User: My target is ThiS, a thiamine biosynthesis protein from Alphaproteobacteria, and my binder is a nanobody.

Target sequence: MTENKTLLAIRVNGKAAETQAVTISDLLAERGLDITRPGIAVAVNRKVVPRAAWPNTPLAPQDEIEIVQPFSGG

Starting nanobody: EVQLVESGGGLVQPGGSLTLSCAASGFTFSDFHTAWYRQAPGKKRELVAGVLASGVTFYMDSVKGRFTISRDNAKNSVYLQMNSLRAEDTAVYYCAAQSVTDDSLEYWGQGTLVTVSS

Structure prediction before any mutation:
Amino acid sequence: MTENKTLLAIRVNGKAAETQAVTISDLLAERGLDITRPGIAVAVNRKVVPRAAWPNTPLAPQDEIEIVQPFSGG
Amino acid sequence: EVQLVESGGGLVQPGGSLTLSCAASGFTFSDFHTAWYRQAPGKKRELVAGVLASGVTFYMDSVKGRFTISRDNAKNSVYLQMNSLRAEDTAVYYCAAQSVTDDSLEYWGQGTLVTVSS
Repeated sequence: MTENKTLLAIRVNGKAAETQAVTISDLLAERGLDITRPGIAVAVNRKVVPRAAWPNTPLAPQDEIEIVQPFSGG
Repeated sequence: EVQLVESGGGLVQPGGSLTLSCAASGFTFSDFHTAWYRQAPGKKRELVAGVLASGVTFYMDSVKGRFTISRDNAKNSVYLQMNSLRAEDTAVYYCAAQSVTDDSLEYWGQGTLVTVSS
């Protein structure tokens, strides 16, 4: 099976993005976030996705994803 | 000048309630995700609850069912209603905002102390 890796067109925090990520966990890792870090929150299509569900929640075309990252000063 | 100003902290008995308020100025509040963080002595600062620019709310497991976050974009304010307070809720509580369109842009308040003690 040499099928292509489909890029999904999604939105993250209001910005258009394309991703090869399959799940929320994959998306967070692709964006450089450690999914074990406290302080991260994710919503998909205006519904909060709990941390325990991130590895098993698939992304779909045109998903609207909102990520709150841990803040750090300079 | 950008400001986030917390108020409402104080001393309260276990089982009591407090409402924290955070007033924002100097930026377009509706374009930011907002959240409350807290830091207890000797511990890392931790997320407590947040309300996204879209109005979606979320809570850490330790406060679900006891705390309610809300925001009022017309008043540039975010609130944290804290009920059924416990000694482990003692901390400095910080209001924070993160730009929806520029996630490197973040603002913090100075904090308000909540002490839960008999």

Where is the site?

Model: It spans target strands carrying Ala41, Glu66 and Val68, nearby loops, and the tail around Phe71. The nanobody's CDR1 and CDR2 loops meet the strands, while CDR3 and framework Trp108 meet the tail. Numbering is sequential along each chain, not an antibody scheme. All structures and binding changes here are computed from modelled interfaces, not measured.

User: What does p.Ser54Asp do in the nanobody's CDR2?

Model: It is predicted to be harmful. Ser54 hydrogen bonds to target Glu66 and has a backbone hydrogen bond with target Arg46, whereas the variant has no reliable placement. Aspartate may be repelled by the like charge of Glu66. The starting design remains the parent, meaning the best design so far.

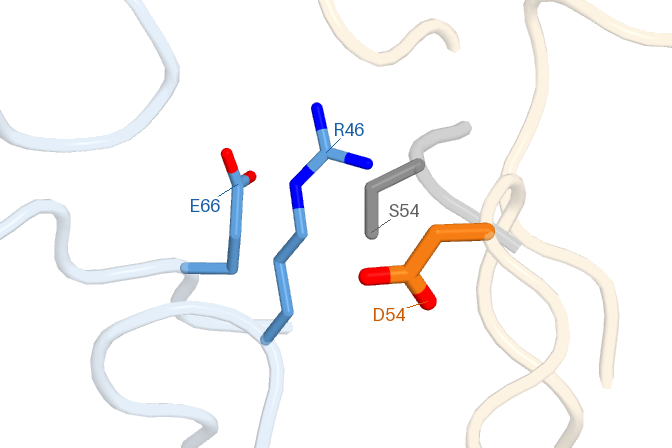
Substitution p.Ser54Asp is shown near target Arg46 and Glu66, with the old side chain gray, the new one orange and target residues blue. Here and below, any dashes link polar atoms that lie close in one sampled model; the discussion ignores those that don't recur across predictions.

User: What about p.Phe58Tyr in CDR2 with p.Asp103Pro in CDR3?

Model: Predicted binding is stronger, and both carry forward. Tyr58 keeps phenylalanine's contact with target Ala41 but loses Val48. Pro103 rests against target Gln69, replacing aspartate's hydrogen bond. Proline may stiffen the loop usefully, but neither substitution can be credited alone.

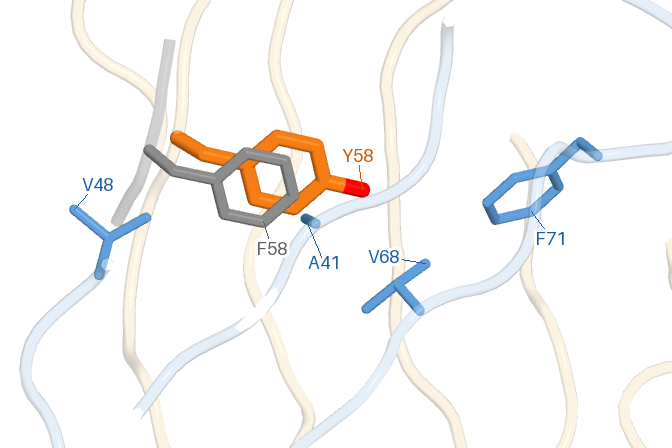
Substitution p.Phe58Tyr appears with target Ala41, Val48, Val68 and Phe71.

User: And p.Leu52Lys in CDR2?

Model: That gives a large predicted loss. Leu52 lies against target Glu66 and Val68, and with lysine the model finds no convincing arrangement. Although lysine could pair with glutamate, burying its charge beside valine probably costs too much.

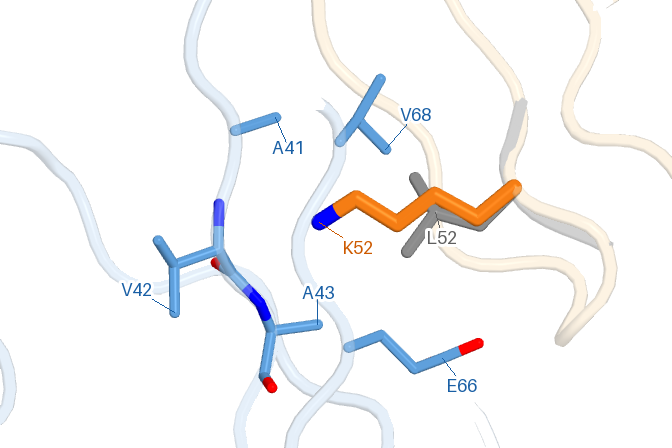
Substitution p.Leu52Lys is overlaid on the parent's pose near target Ala43, Glu66 and Val68.

User: How do p.Gln98Glu and p.Glu106Gly fare together in CDR3?

Model: They are predicted to destabilize the complex greatly. In the parent, Gln98 hydrogen bonds to the backbone of target Gln69, Glu106 hydrogen bonds to target Ser72, and both touch Phe71. The variant cannot be placed reliably, perhaps because of the new charge, the missing side chain or both.

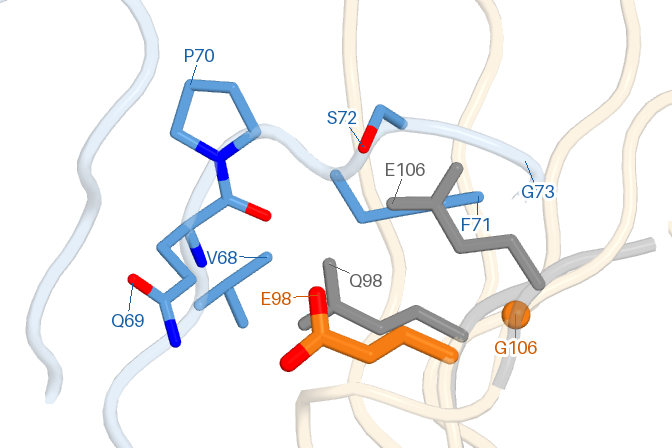
Substitutions p.Gln98Glu and p.Glu106Gly appear along target Val68 through Gly73.

User: What happens with p.Leu52Val?

Model: Predicted affinity is about unchanged, so the parent keeps leucine. The shorter valine still touches target Glu66 but no longer reaches Val68, suggesting that this contact is dispensable when the side chain stays hydrophobic.

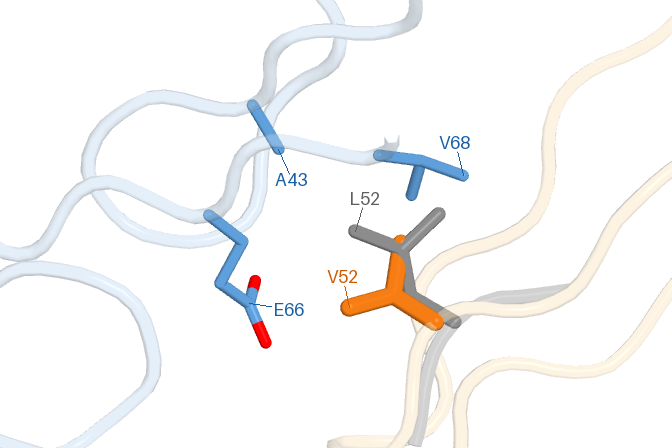
Target Ala43, Glu66 and Val68 are drawn around p.Leu52Val.

User: What does p.His33Asn do in CDR1?

Model: It is predicted to be helpful and joins the parent. Histidine rests on target Val68, while asparagine only grazes Val68 and Phe71. Elsewhere, binder Ser54 gains packing against target Arg46, binder Glu106 gains a hydrogen bond to the Gly73 backbone, and binder Gln98 loses its bond to Gln69. The local contacts do not explain the gain, though a smaller residue may let the nanobody settle differently.

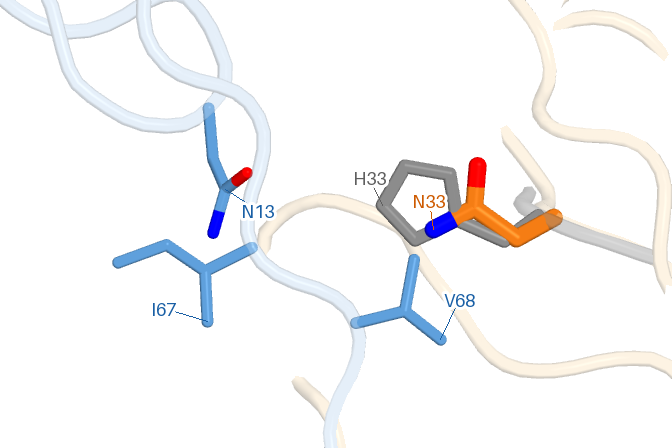
Substitution p.His33Asn appears with target Asn13, Ile67 and Val68.

User: How about p.Leu52Gln with p.Glu106Leu?

Model: Predicted affinity decreases, so neither is kept. Gln52 retains contact with target Glu66 and Val68 and adds a hydrogen bond to Glu66. Leu106 still touches target Phe71 but lacks glutamate's bonds to Ser72 and Gly73, and binder Trp108 comes away from Phe71 and Gly73. Losses along the tail may outweigh the new bond.

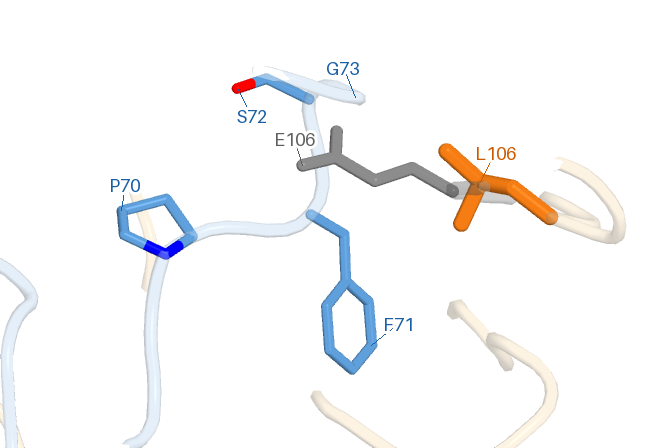
Substitution p.Glu106Leu is shown beside target Pro70 through Gly73.

User: And p.Tyr58Phe with p.Pro103Asp, restoring the starting residues?

Model: Predicted binding is much weaker. The parent's Tyr58 and Pro103 touch target Ala41 and Gln69 respectively, and reverting them leaves no dependable pose. The pair evidently still matters alongside Asn33, though their shares remain unresolved.

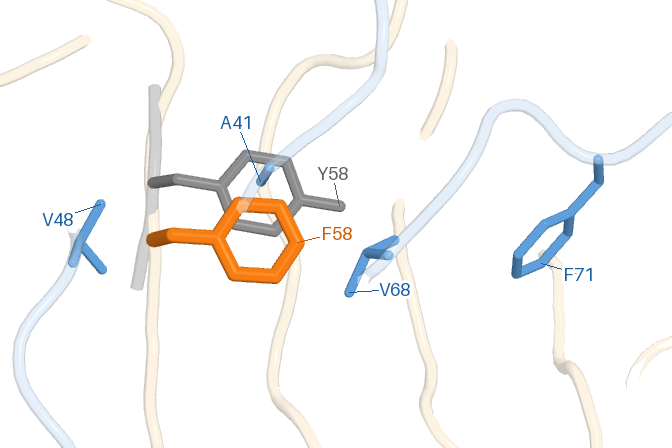
Substitution p.Tyr58Phe appears with target Ala41, Val48, Val68 and Phe71.

User: What comes of p.Asn33Leu with p.Gln98Leu?

Model: The pair is predicted to be very harmful. Asn33 skims target Val68 and Phe71, and Gln98 lies against Phe71, but the variant's placement is uncertain. Leucine seems a natural match for these hydrophobic neighbours, yet one or both positions may need the amide's shape or polarity.

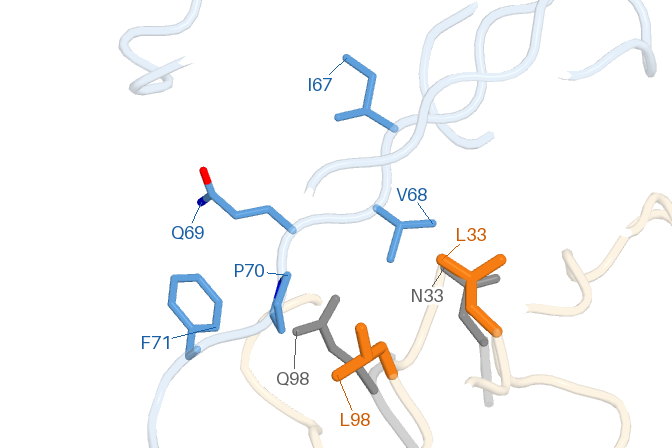
Substitutions p.Asn33Leu and p.Gln98Leu are drawn with target Ile67 through Phe71.

User: What about p.Glu106Thr alone?

Model: Predicted affinity increases, making this the new parent. Threonine keeps contact with target Phe71 while giving up glutamate's hydrogen bonds to Ser72 and Gly73. The nanobody framework takes over: Arg45 bonds to the backbone of target Gly73, and Trp108 touches target Ser72 and bonds to its backbone. A compact side chain may let the tail approach the framework.

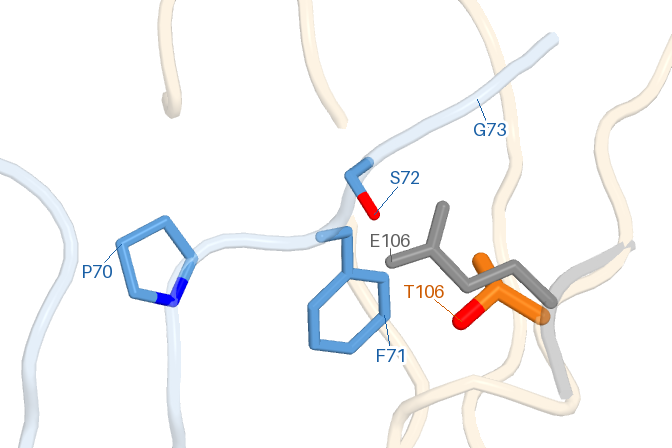
Target Pro70 through Gly73 are shown beside p.Glu106Thr.

User: How does p.Leu52Ile with p.Gln98Tyr compare?

Model: It brings a large predicted loss. Leu52 contacts target Glu66 and Val68, and Gln98 contacts target Phe71, but the variant yields no trustworthy interface. Since valine is tolerated at 52, the bulky tyrosine is the likelier cause, although this pair cannot establish that.

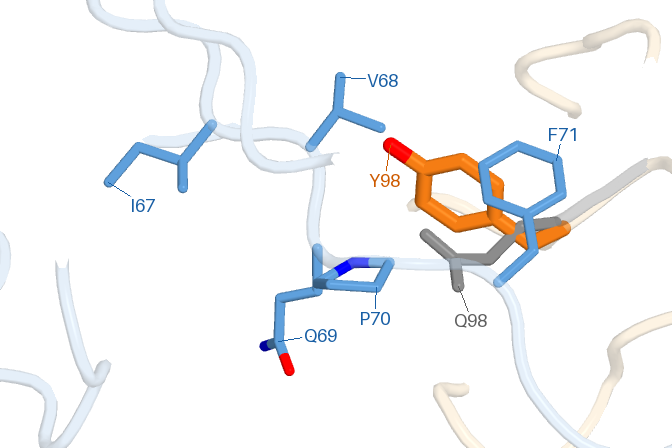
Substitution p.Gln98Tyr is overlaid on the parent's pose beside target Ile67 through Phe71.

User: And p.Thr34Leu in CDR1 with p.Thr106Gly?

Model: Predicted affinity decreases sharply. Either residue at 34 only brushes target Phe71, while Gly106 loses threonine's packing on that ring and scarcely reaches Ser72. Binder Arg45 loses its bond to Gly73, and Trp108 its packing on Ser72. Binder Pro103 trades contact with target Gln69 for a backbone hydrogen bond with Ser72. Glycine plausibly leaves the tail unsupported, though Leu34 may contribute.

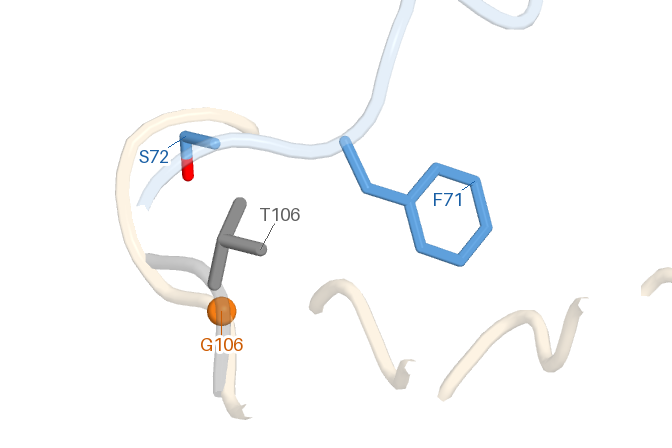
Substitution p.Thr106Gly appears with target Phe71 and Ser72.

User: What do p.Gln98Leu and p.Pro103Asn do?

Model: They are predicted to destabilize the complex severely. Gln98 and Pro103 sit against target Phe71 and Gln69 respectively, and no clear binding arrangement emerges without them. Losing glutamine's polar tip or proline's rigidity could unsettle CDR3.

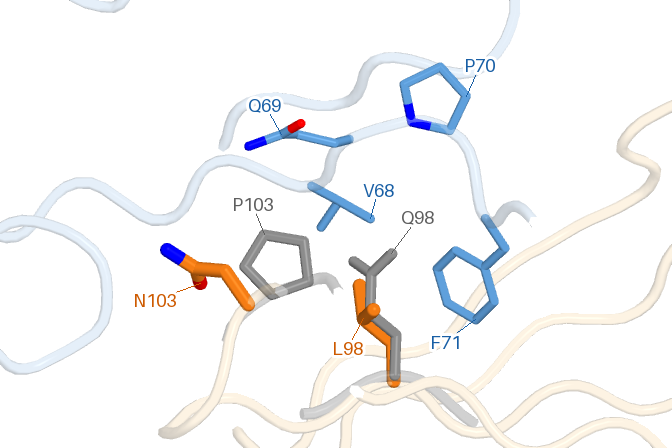
Substitutions p.Gln98Leu and p.Pro103Asn are laid onto the parent's pose near target Val68 through Phe71.

User: How about p.Thr34Val with p.Leu52Trp?

Model: Predicted binding is far weaker. Thr34 hardly meets target Phe71, whereas Leu52 rests on target Glu66 and Val68. The variant has no reliable pose to compare. Tryptophan may be too large, or valine may disturb CDR1 by removing a hydroxyl.

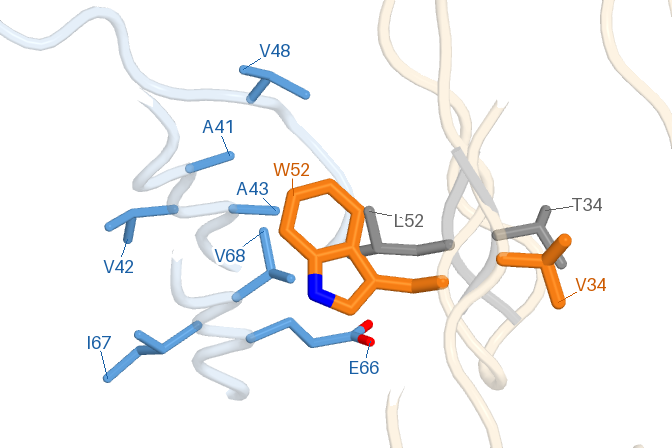
Substitutions p.Thr34Val and p.Leu52Trp appear with target Ala41 through Ala43 and Glu66 through Val68.

User: And p.Leu52Phe with p.Thr57Pro, both in CDR2?

Model: This variant is predicted to stabilize the complex and becomes the parent. Phe52 keeps leucine's contacts with target Glu66 and Val68 and extends across Ala41, Val42 and Ala43, suggesting that a flat ring suits this strand surface. Pro57, like threonine, only grazes target Val48. Binder Asn33 and Tyr58 gain packing on target Val68 and Val48 respectively, and Gln98 regains its bond to the Gln69 backbone. Either substitution could contribute.

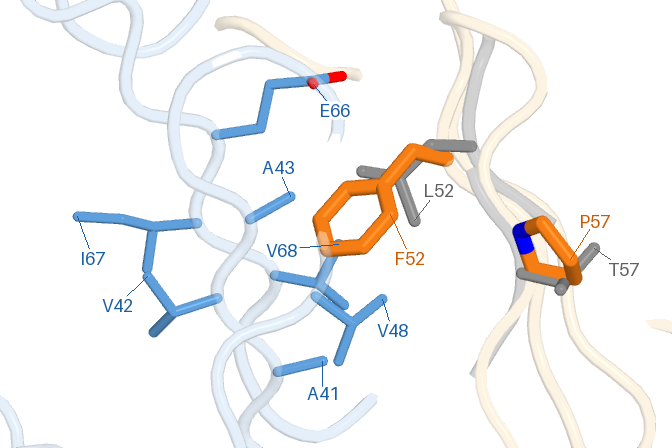
Substitutions p.Leu52Phe and p.Thr57Pro are shown with target Ala41 through Ala43, Val48, Glu66 and Val68.

User: What follows from p.Asn33Asp with p.Tyr58Phe?

Model: The pair is predicted to be harmless but offers no clear gain, so the parent stands. Asp33 touches target Val68 as asparagine does, and Phe58 adds Val68 to tyrosine's contacts with target Ala41 and Val48. However, binder Gln98 loses its bond to Gln69, and Trp108 its packing on Ser72. These changes may cancel out.

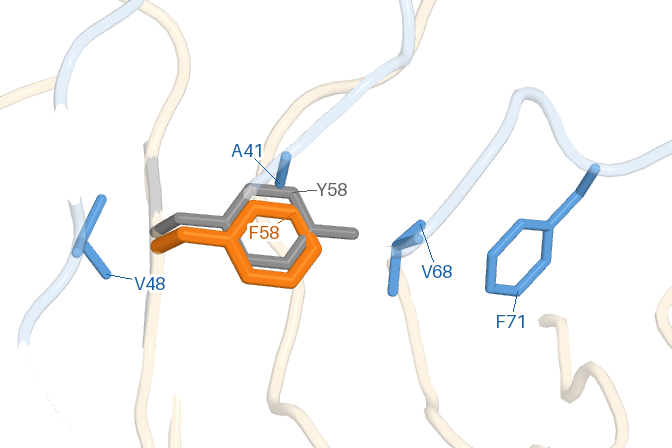
Target Ala41, Val48, Val68 and Phe71 are drawn around p.Tyr58Phe.

User: What about p.Pro57Tyr with p.Gln98Leu?

Model: The predicted loss is large. Position 57 still has little contact with target Val48. Leu98 merely brushes target Gln69, losing glutamine's packing on Phe71 and its bonds to the Gln69 and Pro70 backbone. Binder Ala35, Tyr37 and Arg45 also lose tail contacts, while Ser54 and Tyr58 gain contacts elsewhere. Leucine's nonpolar side chain is a plausible cause, though it is not tested alone.

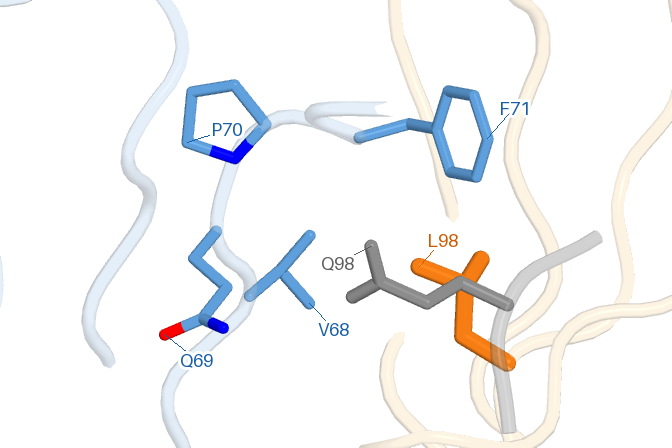
Substitution p.Gln98Leu appears beside target Val68 through Phe71.

User: What does p.Phe52Leu do by itself?

Model: Predicted binding is weaker. Leucine holds on to target Glu66 and Val68 but misses Ala41, Val42 and Ala43, and binder Asn33 loses its packing on Val68. Because Pro57 stays, this variant isolates a benefit from phenylalanine, probably its broader coverage of the strands.

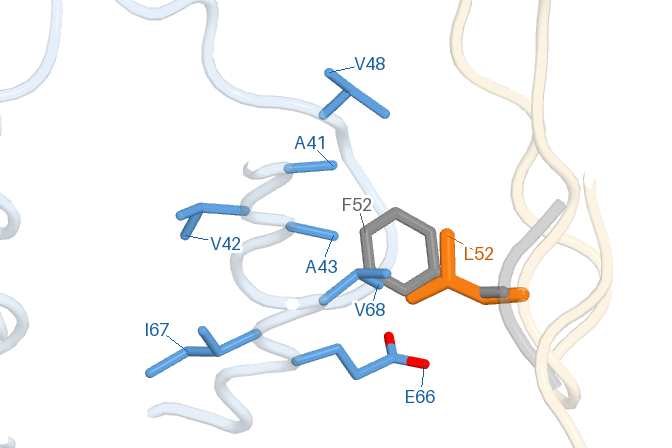
Substitution p.Phe52Leu is shown with target Ala41 through Ala43, Glu66 and Val68.

User: And p.Phe52Leu together with p.Tyr58Phe?

Model: Predicted affinity decreases greatly. Leu52 again loses target Ala41 through Ala43, although Phe58 adds target Val68 and binder Thr101 gains target Lys15. The drop exceeds that of p.Phe52Leu alone, suggesting that tyrosine's hydroxyl matters when 52 is leucine. The contacts do not show why.

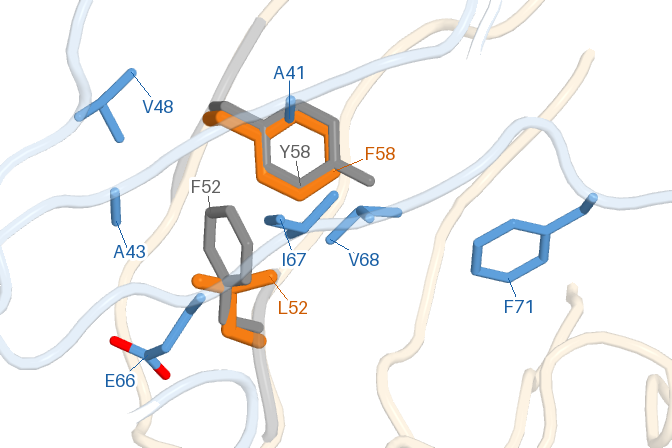
Substitutions p.Phe52Leu and p.Tyr58Phe appear with target Ala41, Ala43, Val48, Glu66 and Val68.

User: Which design is best overall?

Model: The current parent, whose predicted binding is far stronger than the starting design's. It carries p.His33Asn, p.Leu52Phe, p.Thr57Pro, p.Phe58Tyr, p.Asp103Pro and p.Glu106Thr, and its interface is modelled with confidence.

Final nanobody: EVQLVESGGGLVQPGGSLTLSCAASGFTFSDFNTAWYRQAPGKKRELVAGVFASGVPYYMDSVKGRFTISRDNAKNSVYLQMNSLRAEDTAVYYCAAQSVTDPSLTYWGQGTLVTVSS

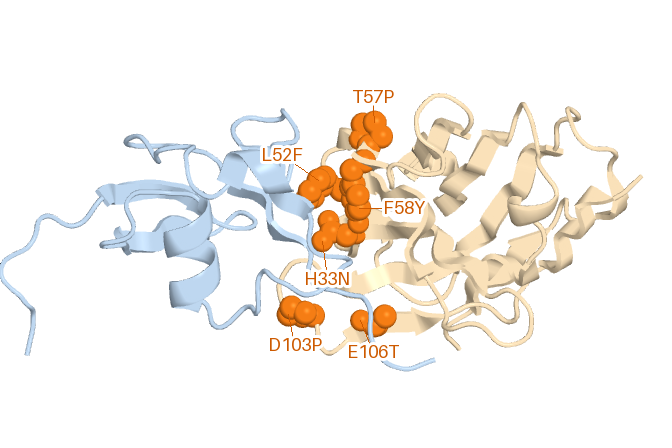
The whole final complex shows the target in pale blue, the nanobody in pale orange and side chains that differ from the start as orange spheres.

User: What does this target want from a binder?

Model: Over the strands, the predictions favor aromatic coverage, with binder Phe52 spanning target Ala41 through Ala43, Glu66 and Val68, and binder Tyr58 against target Ala41 and Val48. Small polar residues suit the margins: Ser54 bonds to target Glu66, and Asn33 rests on target Val68.

Along the tail, they favor surrounding target Phe71 and hydrogen bonding to the nearby backbone. Binder Gln98 does both, compact Thr106 supports the ring, and Pro103 meets target Gln69, while framework Tyr37, Arg45 and Trp108 supply further bonds to the backbone.

The predictions argue against aspartate at binder position 54, and against lysine or a return to leucine at 52. Replacing Gln98, or placing glycine at 106 or tryptophan at 52, also looks risky, although those large predicted losses all come from paired substitutions.